# Mutating a minibinder against a SpoIIAA-like protein

The target is a SpoIIAA-like protein from Dielma fastidiosa.

Target sequence: MYLIDLVCFDDLSVKQCRIETEEAKDEFLVHCLFDERAVIGIGDSMFTAFQKLMDQLYSMHYGMNCQGAKQNAMQSAMAYASDKIYLLTLGQQAMKKDLVSMFEPVELTMYCRSDEQLEYAQQWLASL

Starting binder: MSEYLKQLAEDLKRAGMKLVLLKGAVAKMLKENAGVDPSKAESMTPEEIIRAAIKYAASPEEAYKKLKNILLIPEEFQEELRKAVEEEMS

Here is the predicted structure of the unmutated complex.
């Protein structure tokens, strides 16, 4: 269970949500609980489930203040069940020092969708 | 195919974005290195895409680097990946 801030795009107000994760057979679920609501991302890896949640919240005009919401976040194929992701730096190999929990709280100034994370990963691969 | 690469193919089934990226890399290899229609990569299974990344790379080193970086293979498993790529090519 994790606590993170959601930022509303419309008025920049902040509310705290509770993140709960679940693994059920071949799926991962990431629940975001706030205002007696639940928004749920479902995917075949923890990060994919997180990305589905992030995209839904984005469409509701909310940004997630956590490391996994950064444009440069990407998870190892071997770590699909983990909360760990790499933060990628253009021109640099991904290293152990770049590992963080996708649910670790952090204030963000920019919010993105998962397709922008894919685009950044493509730029990163090209920079190597 | 080695047990390591078979397990990696299983992991890749859960990979979303990484499968997209690997298919893109293989499509480029098909076009540039083999003169093959790059759209063939779109229909490849995870096992087929890993085999193709090794088969159509310009060298074992290119195959290793592409797989390592696209799949974000942790440092402690990178040498095992390199050996598996070399074995697949032998």
């Amino acid at each position: 269970m994790y606590l993170i801030d959601l930022v509303c795009f419309d008025d920049l107000s902040v509310k705290q949500c509770r993140i709960e994760t679940e693994e059920a057979k071949d799926e991962f679920l990431v629940h975001c609980l706030f205002d007696e609501r639940a928004v749920i991302g479902i995917g075949d890896s923890m990060f994919t489930a997180f990305q589905k949640l992030m995209d839904q919240l984005y469409s509701m005009h909310y940004g997630m203040n956590c490391q996994g919401a950064k444009q440069n976040a990407m998870q190892s194929a071997m770590a699909y069940a983990s909360d760990k992701i790499y933060l990628l730096t253009l021109g640099q190999q991904a290293m152990k020092k770049d590992l963080v929990s996708m649910f670790e709280p952090v204030e963000l100034t920019m919010y993105c969708r998962s397709d922008e994370q894919l685009e950044y990963a493509q730029q990163w691969l090209a920079s190597l | 195919m080695s047990e390591y690469l078979k397990q990696l193919a299983e992991d890749l089934k859960r990979a979303g974005m990484k499968l997209v990226l690997l298919k893109g890399a293989v499509a480029k290899m098909l076009k540039e290195n083999a003169g093959v229609d790059p759209s063939k990569a779109e229909s490849m299974t995870p096992e087929e895409i890993i085999r193709a990344a090794i088969k159509y790379a310009a060298s074992p080193e290119e195959a290793y680097k592409k797989l390592k970086n696209i799949l974000l293979i942790p440092e402690e498993f990178q040498e095992e990946l390199r050996k598996a790529v070399e074995e697949e090519m032998s």

All structures and binding changes described here are computed predictions, not experimental observations.

## What does E62R do in helix 5?

E62R is expected to hurt. Neither glutamate nor arginine keeps a lasting contact with the target, so the contacts do not explain the cost of reversing this charge. The starting binder remains the working design.

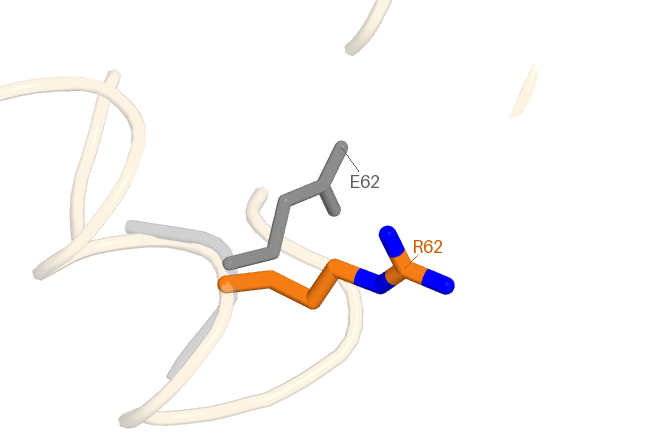
E62R, with the old side chain gray and the new one orange; target residues, blue in close-ups, are too distant to appear here. The close-ups each come from a single predicted structure, whose polar contacts are dashed; the text counts only contacts that most of the models share.

## How does I70W fare in the same helix?

The I70W mutant is predicted to bind more weakly and is dropped. Both side chains rest against target L125, so the much larger tryptophan finds no additional partner and may fit less well. New contacts elsewhere, binder A15 with target A77 and binder E75 with target K96, do not compensate.

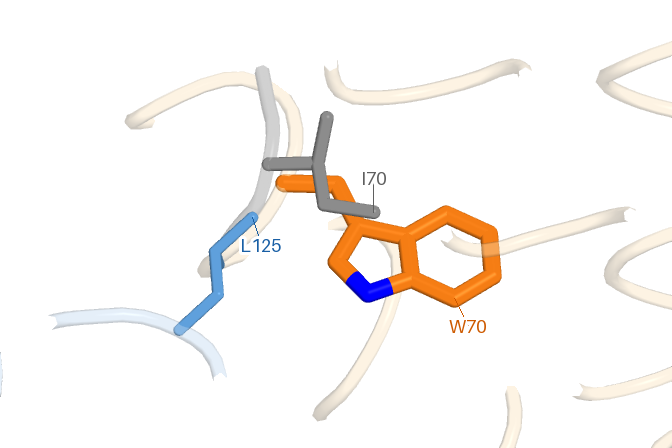
I70W beside target L125.

## Does K18R in helix 2 make a difference?

K18R leaves predicted binding about the same, and lysine stays. Both long, positive side chains hydrogen-bond to the backbone of target Q75 and lie along target Q75, S76 and A77, which may make them interchangeable. Added contacts elsewhere, including binder D11 with target Y80, bring no clear benefit.

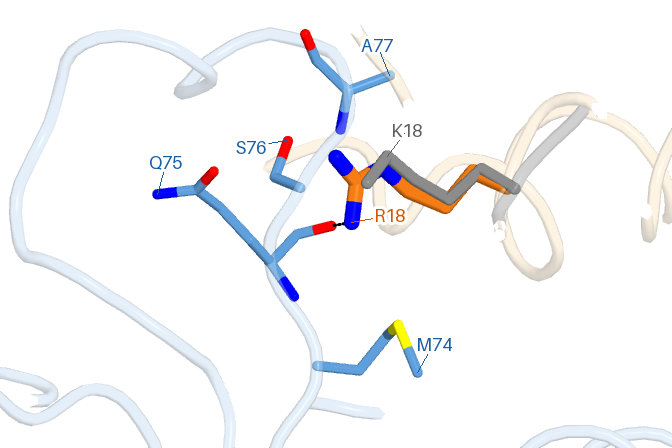
K18R with target M74, Q75, S76 and A77.

## What comes of Y4F in helix 1?

Y4F is predicted to strengthen binding and joins the working design. The mutation removes a hydroxyl and keeps the aromatic ring. Either residue only grazes target M78, so the contacts leave the gain unexplained.

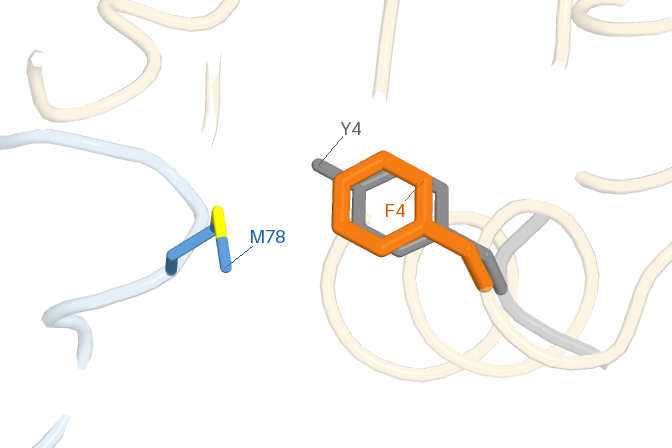
Y4F near target M78.

## What happens with N69Y in helix 5?

N69Y is expected to hurt greatly, so asparagine stays. Tyrosine keeps the contacts with target W124 and L128 and also reaches target Q93. However, two hydrogen bonds disappear: binder K68 to target Q93, and binder E75 to the backbone of target K96. The bulky ring may be displacing these polar interactions.

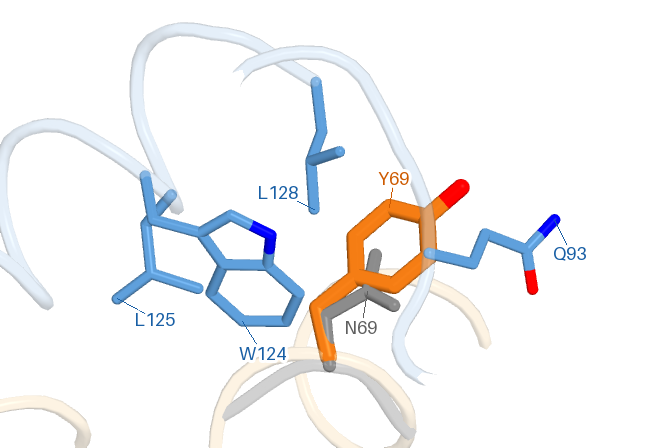
N69Y among target Q93, W124, L125 and L128.

## Does K83R in helix 6 matter?

K83R has little effect on predicted binding and is not kept. It preserves the positive charge at a position where neither side chain steadily engages the target.

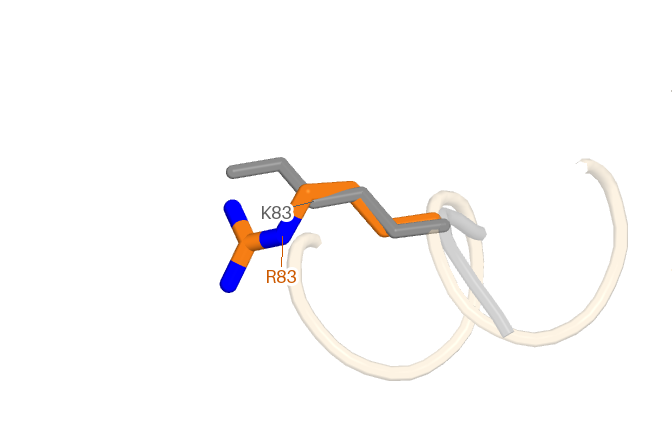
K83R, with no target residue near enough to show.

## What about F77H, also in helix 6?

The F77H mutant is predicted to bind about as tightly as the working design, which keeps phenylalanine. Histidine sits against target M78 just as phenylalanine does, suggesting that a smaller, more polar ring can also serve this methionine.

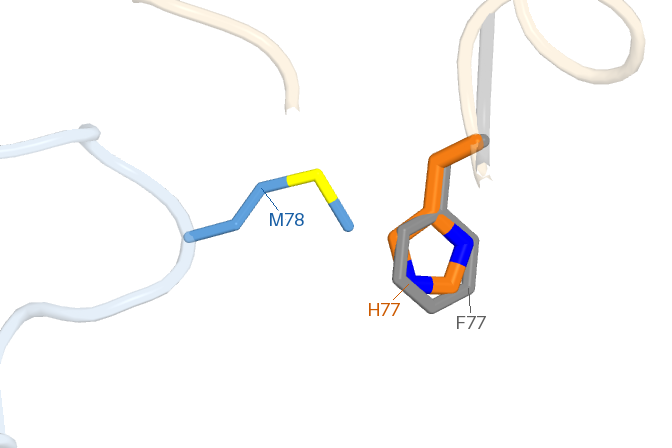
F77H beside target M78.

## How does R14V in helix 1 affect binding?

R14V is predicted to weaken binding and is set aside. Arginine forms a salt bridge with target D26 and leans on target D44 and Y80. Valine keeps the latter two contacts but has no charge or polar group for D26, a likely source of the penalty. Binder K18 also loses its packing against target Q75, while binder A15 meets target A77.

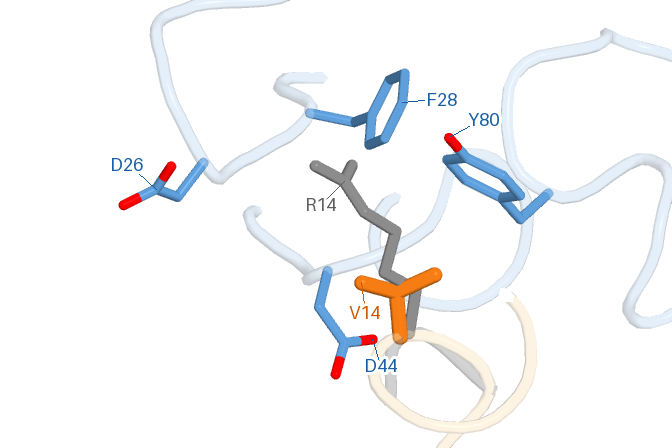
R14V with target D26, F28, D44 and Y80.

## And R14L at the same position?

R14L is also expected to hurt, so arginine remains. Leucine holds none of arginine's contacts with target D26, D44 and Y80, though binder L72 gains one with target Q75. Together, the two mutants suggest that this site needs reach and a polar tip.

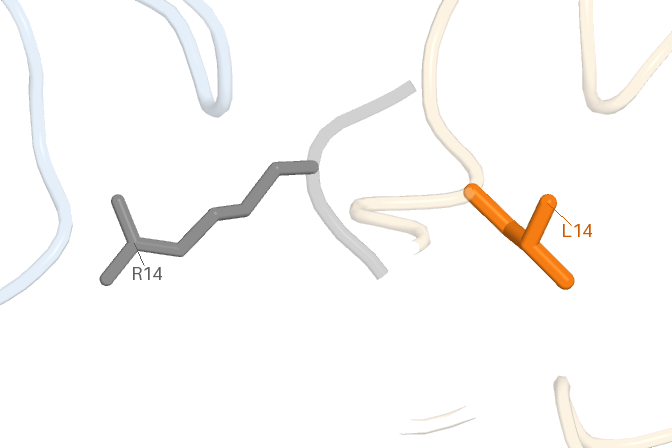
R14L, with the old binder overlaid on the new pose and no target residue close enough to draw.

## What follows from E75L in helix 6?

The E75L mutant is predicted to bind more weakly and is discarded. In the working design, binder E75 hydrogen-bonds to the backbone of target K96. Leucine's side chain cannot make that bond and finds no stable contact in its place, which may account for the loss.

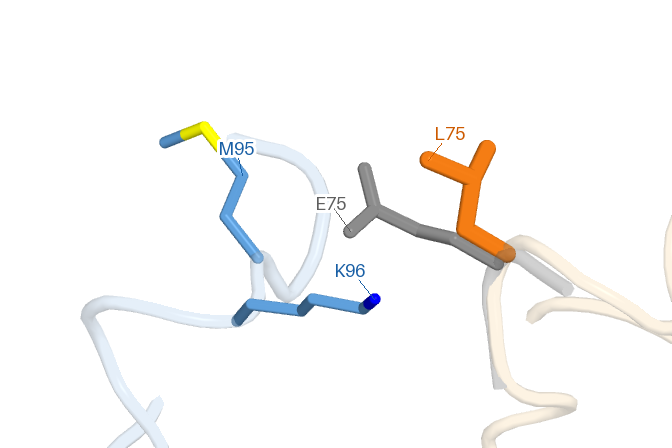
E75L near target M95 and K96.

## How does L8F in helix 1 turn out?

L8F is predicted to weaken binding sharply, and leucine stays. Phenylalanine presses against target M78, which leucine only brushes, but binder M17 loses its contact with target M74. The larger side chain may shift the binder, gaining one contact at the expense of the wider fit.

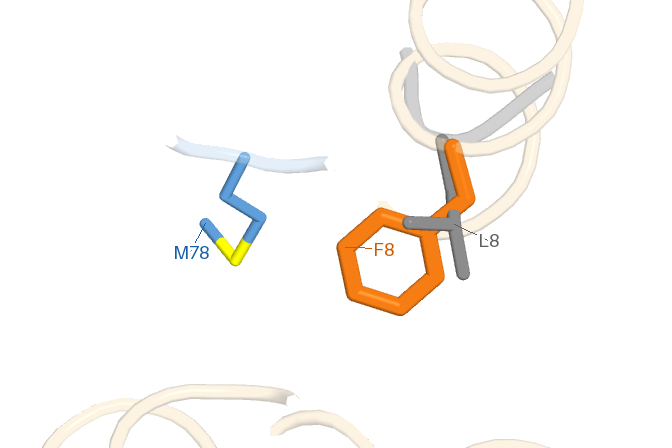
L8F beside target M78.

## What does D11Q change in helix 1?

D11Q is expected to make little difference and is not adopted. Aspartate touches target Y80, while the longer, neutral glutamine touches both Y80 and target M78. Neither the charge nor the added contact appears decisive.

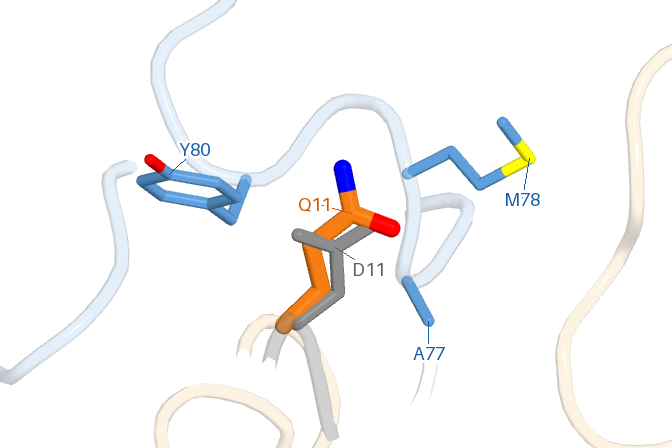
D11Q with target A77, M78 and Y80.

## What is the effect of L72F in the loop after helix 5?

L72F is expected to hurt, so leucine is retained. It nestles among target M74, S76, Y86 and W124, with a backbone hydrogen bond to S76. Phenylalanine keeps all of this and adds target L88, and binder P74 and E75 gain contacts with target S76 and M95, respectively. Yet binder L21 parts from target L125, hinting that fitting the ring into this pocket disturbs helix 2.

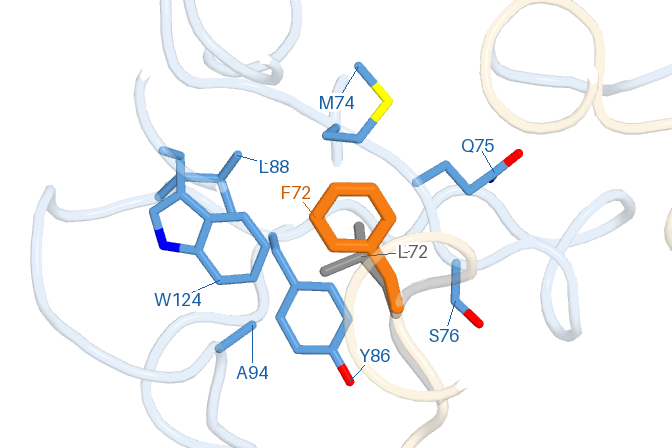
L72F among target M74, Q75, S76, Y86, L88, A94 and W124.

## How does F77I in helix 6 compare?

The F77I mutant is predicted to bind more weakly and is left behind. Isoleucine still meets target M78, and binder L8 now does too. Since histidine is tolerated here, a flat ring seems to matter more than hydrophobicity alone, in keeping with the favorable way aromatic rings meet methionine sulfur.

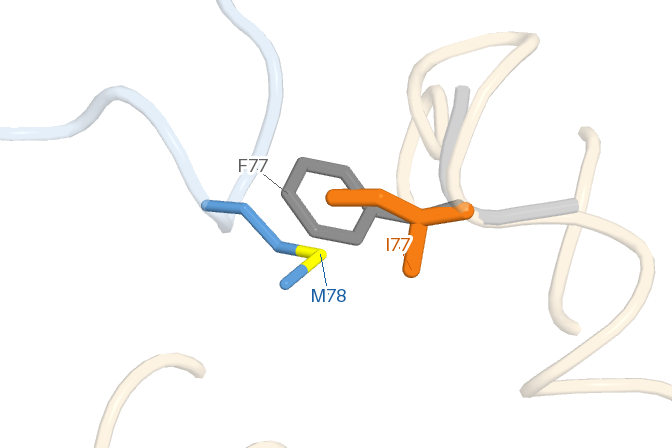
F77I beside target M78.

## Where does F4L in helix 1 lead?

F4L is predicted to weaken binding, so phenylalanine stays. Both residues merely skim target M78. Elsewhere, binder L8 settles against M78, and binder E75 loses its hydrogen bond to the backbone of target K96. With phenylalanine ahead of both tyrosine and leucine, the position may prefer a nonpolar ring, although its direct contacts do not show why.

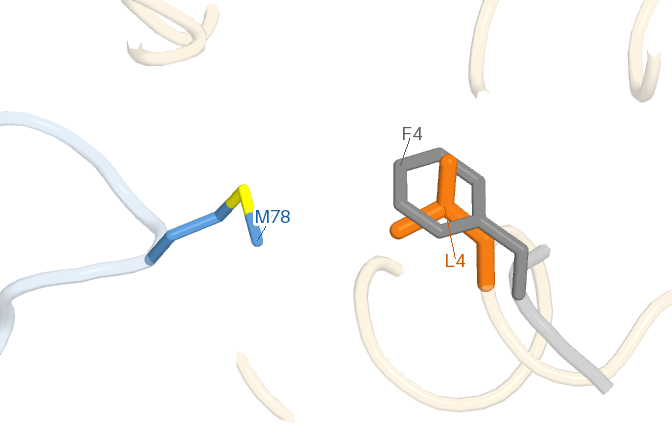
F4L near target M78.

## What does K18N do in helix 2?

K18N is expected to help and enters the working design. Asparagine keeps the hydrogen bond to the backbone of target Q75 and the contact with target A77, while giving up lysine's packing along Q75 and S76. Since arginine only matches lysine, a short, neutral donor may suit this loop better than a long, charged one.

Other contacts shift too. Binder L8 closes on target M78, and binder R14 trades its salt bridge for hydrogen bonds to the backbones of target D26 and D44. The bond from binder E75 to target K96 also disappears, so neither it nor the salt bridge seems indispensable.

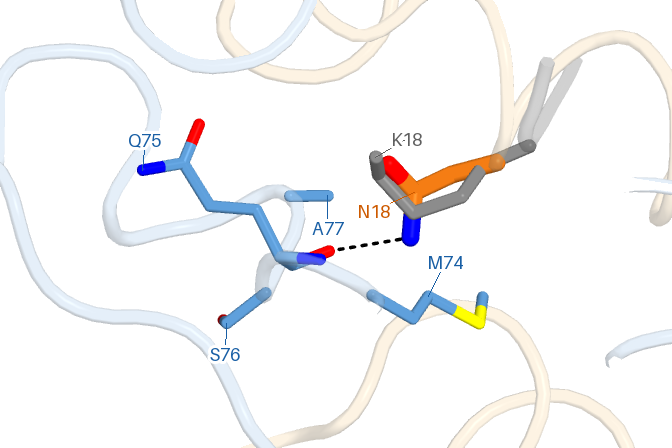
K18N with target M74, Q75, S76 and A77.

## Which design comes out on top?

The best design combines Y4F and K18N. It is predicted to bind far more tightly than the starting binder, and its interface is modelled with confidence.

Final binder: MSEFLKQLAEDLKRAGMNLVLLKGAVAKMLKENAGVDPSKAESMTPEEIIRAAIKYAASPEEAYKKLKNILLIPEEFQEELRKAVEEEMS

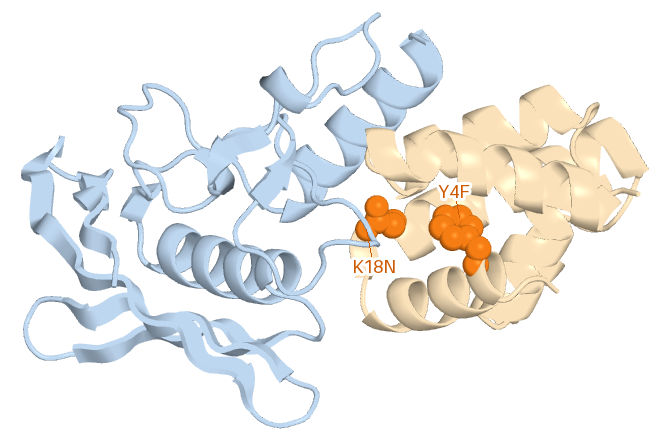
The final complex, with the target pale blue, the binder pale orange and the mutated side chains F4 and N18 as orange spheres.

## What does this target want from a binder?

The predictions favor a binder that grips the target loop from M74 to M78. Binder L71 and L72 supply backbone hydrogen bonds there, and a short, neutral asparagine at position 18 bonds to the backbone of target Q75. Binder L8, I73, P74 and F77 surround target M78, with a ring preferred at position 77 and phenylalanine at nearby position 4.

Binder M17, V20, L21 and I70 lay nonpolar side chains against the target helix carrying L118 and L125. Beside them, binder N69 meets target W124 and L128, and binder K68 hydrogen-bonds to target Q93. Position 14 does best with arginine's long, polar reach toward target D26 and D44.

The predictions disfavor bulky aromatics at binder positions 8, 69, 70 and 72, aliphatic replacements at 4, 14, 75 and 77, and arginine at 62. Added contacts alone are a poor guide, particularly when a larger side chain gains them while established ones are lost.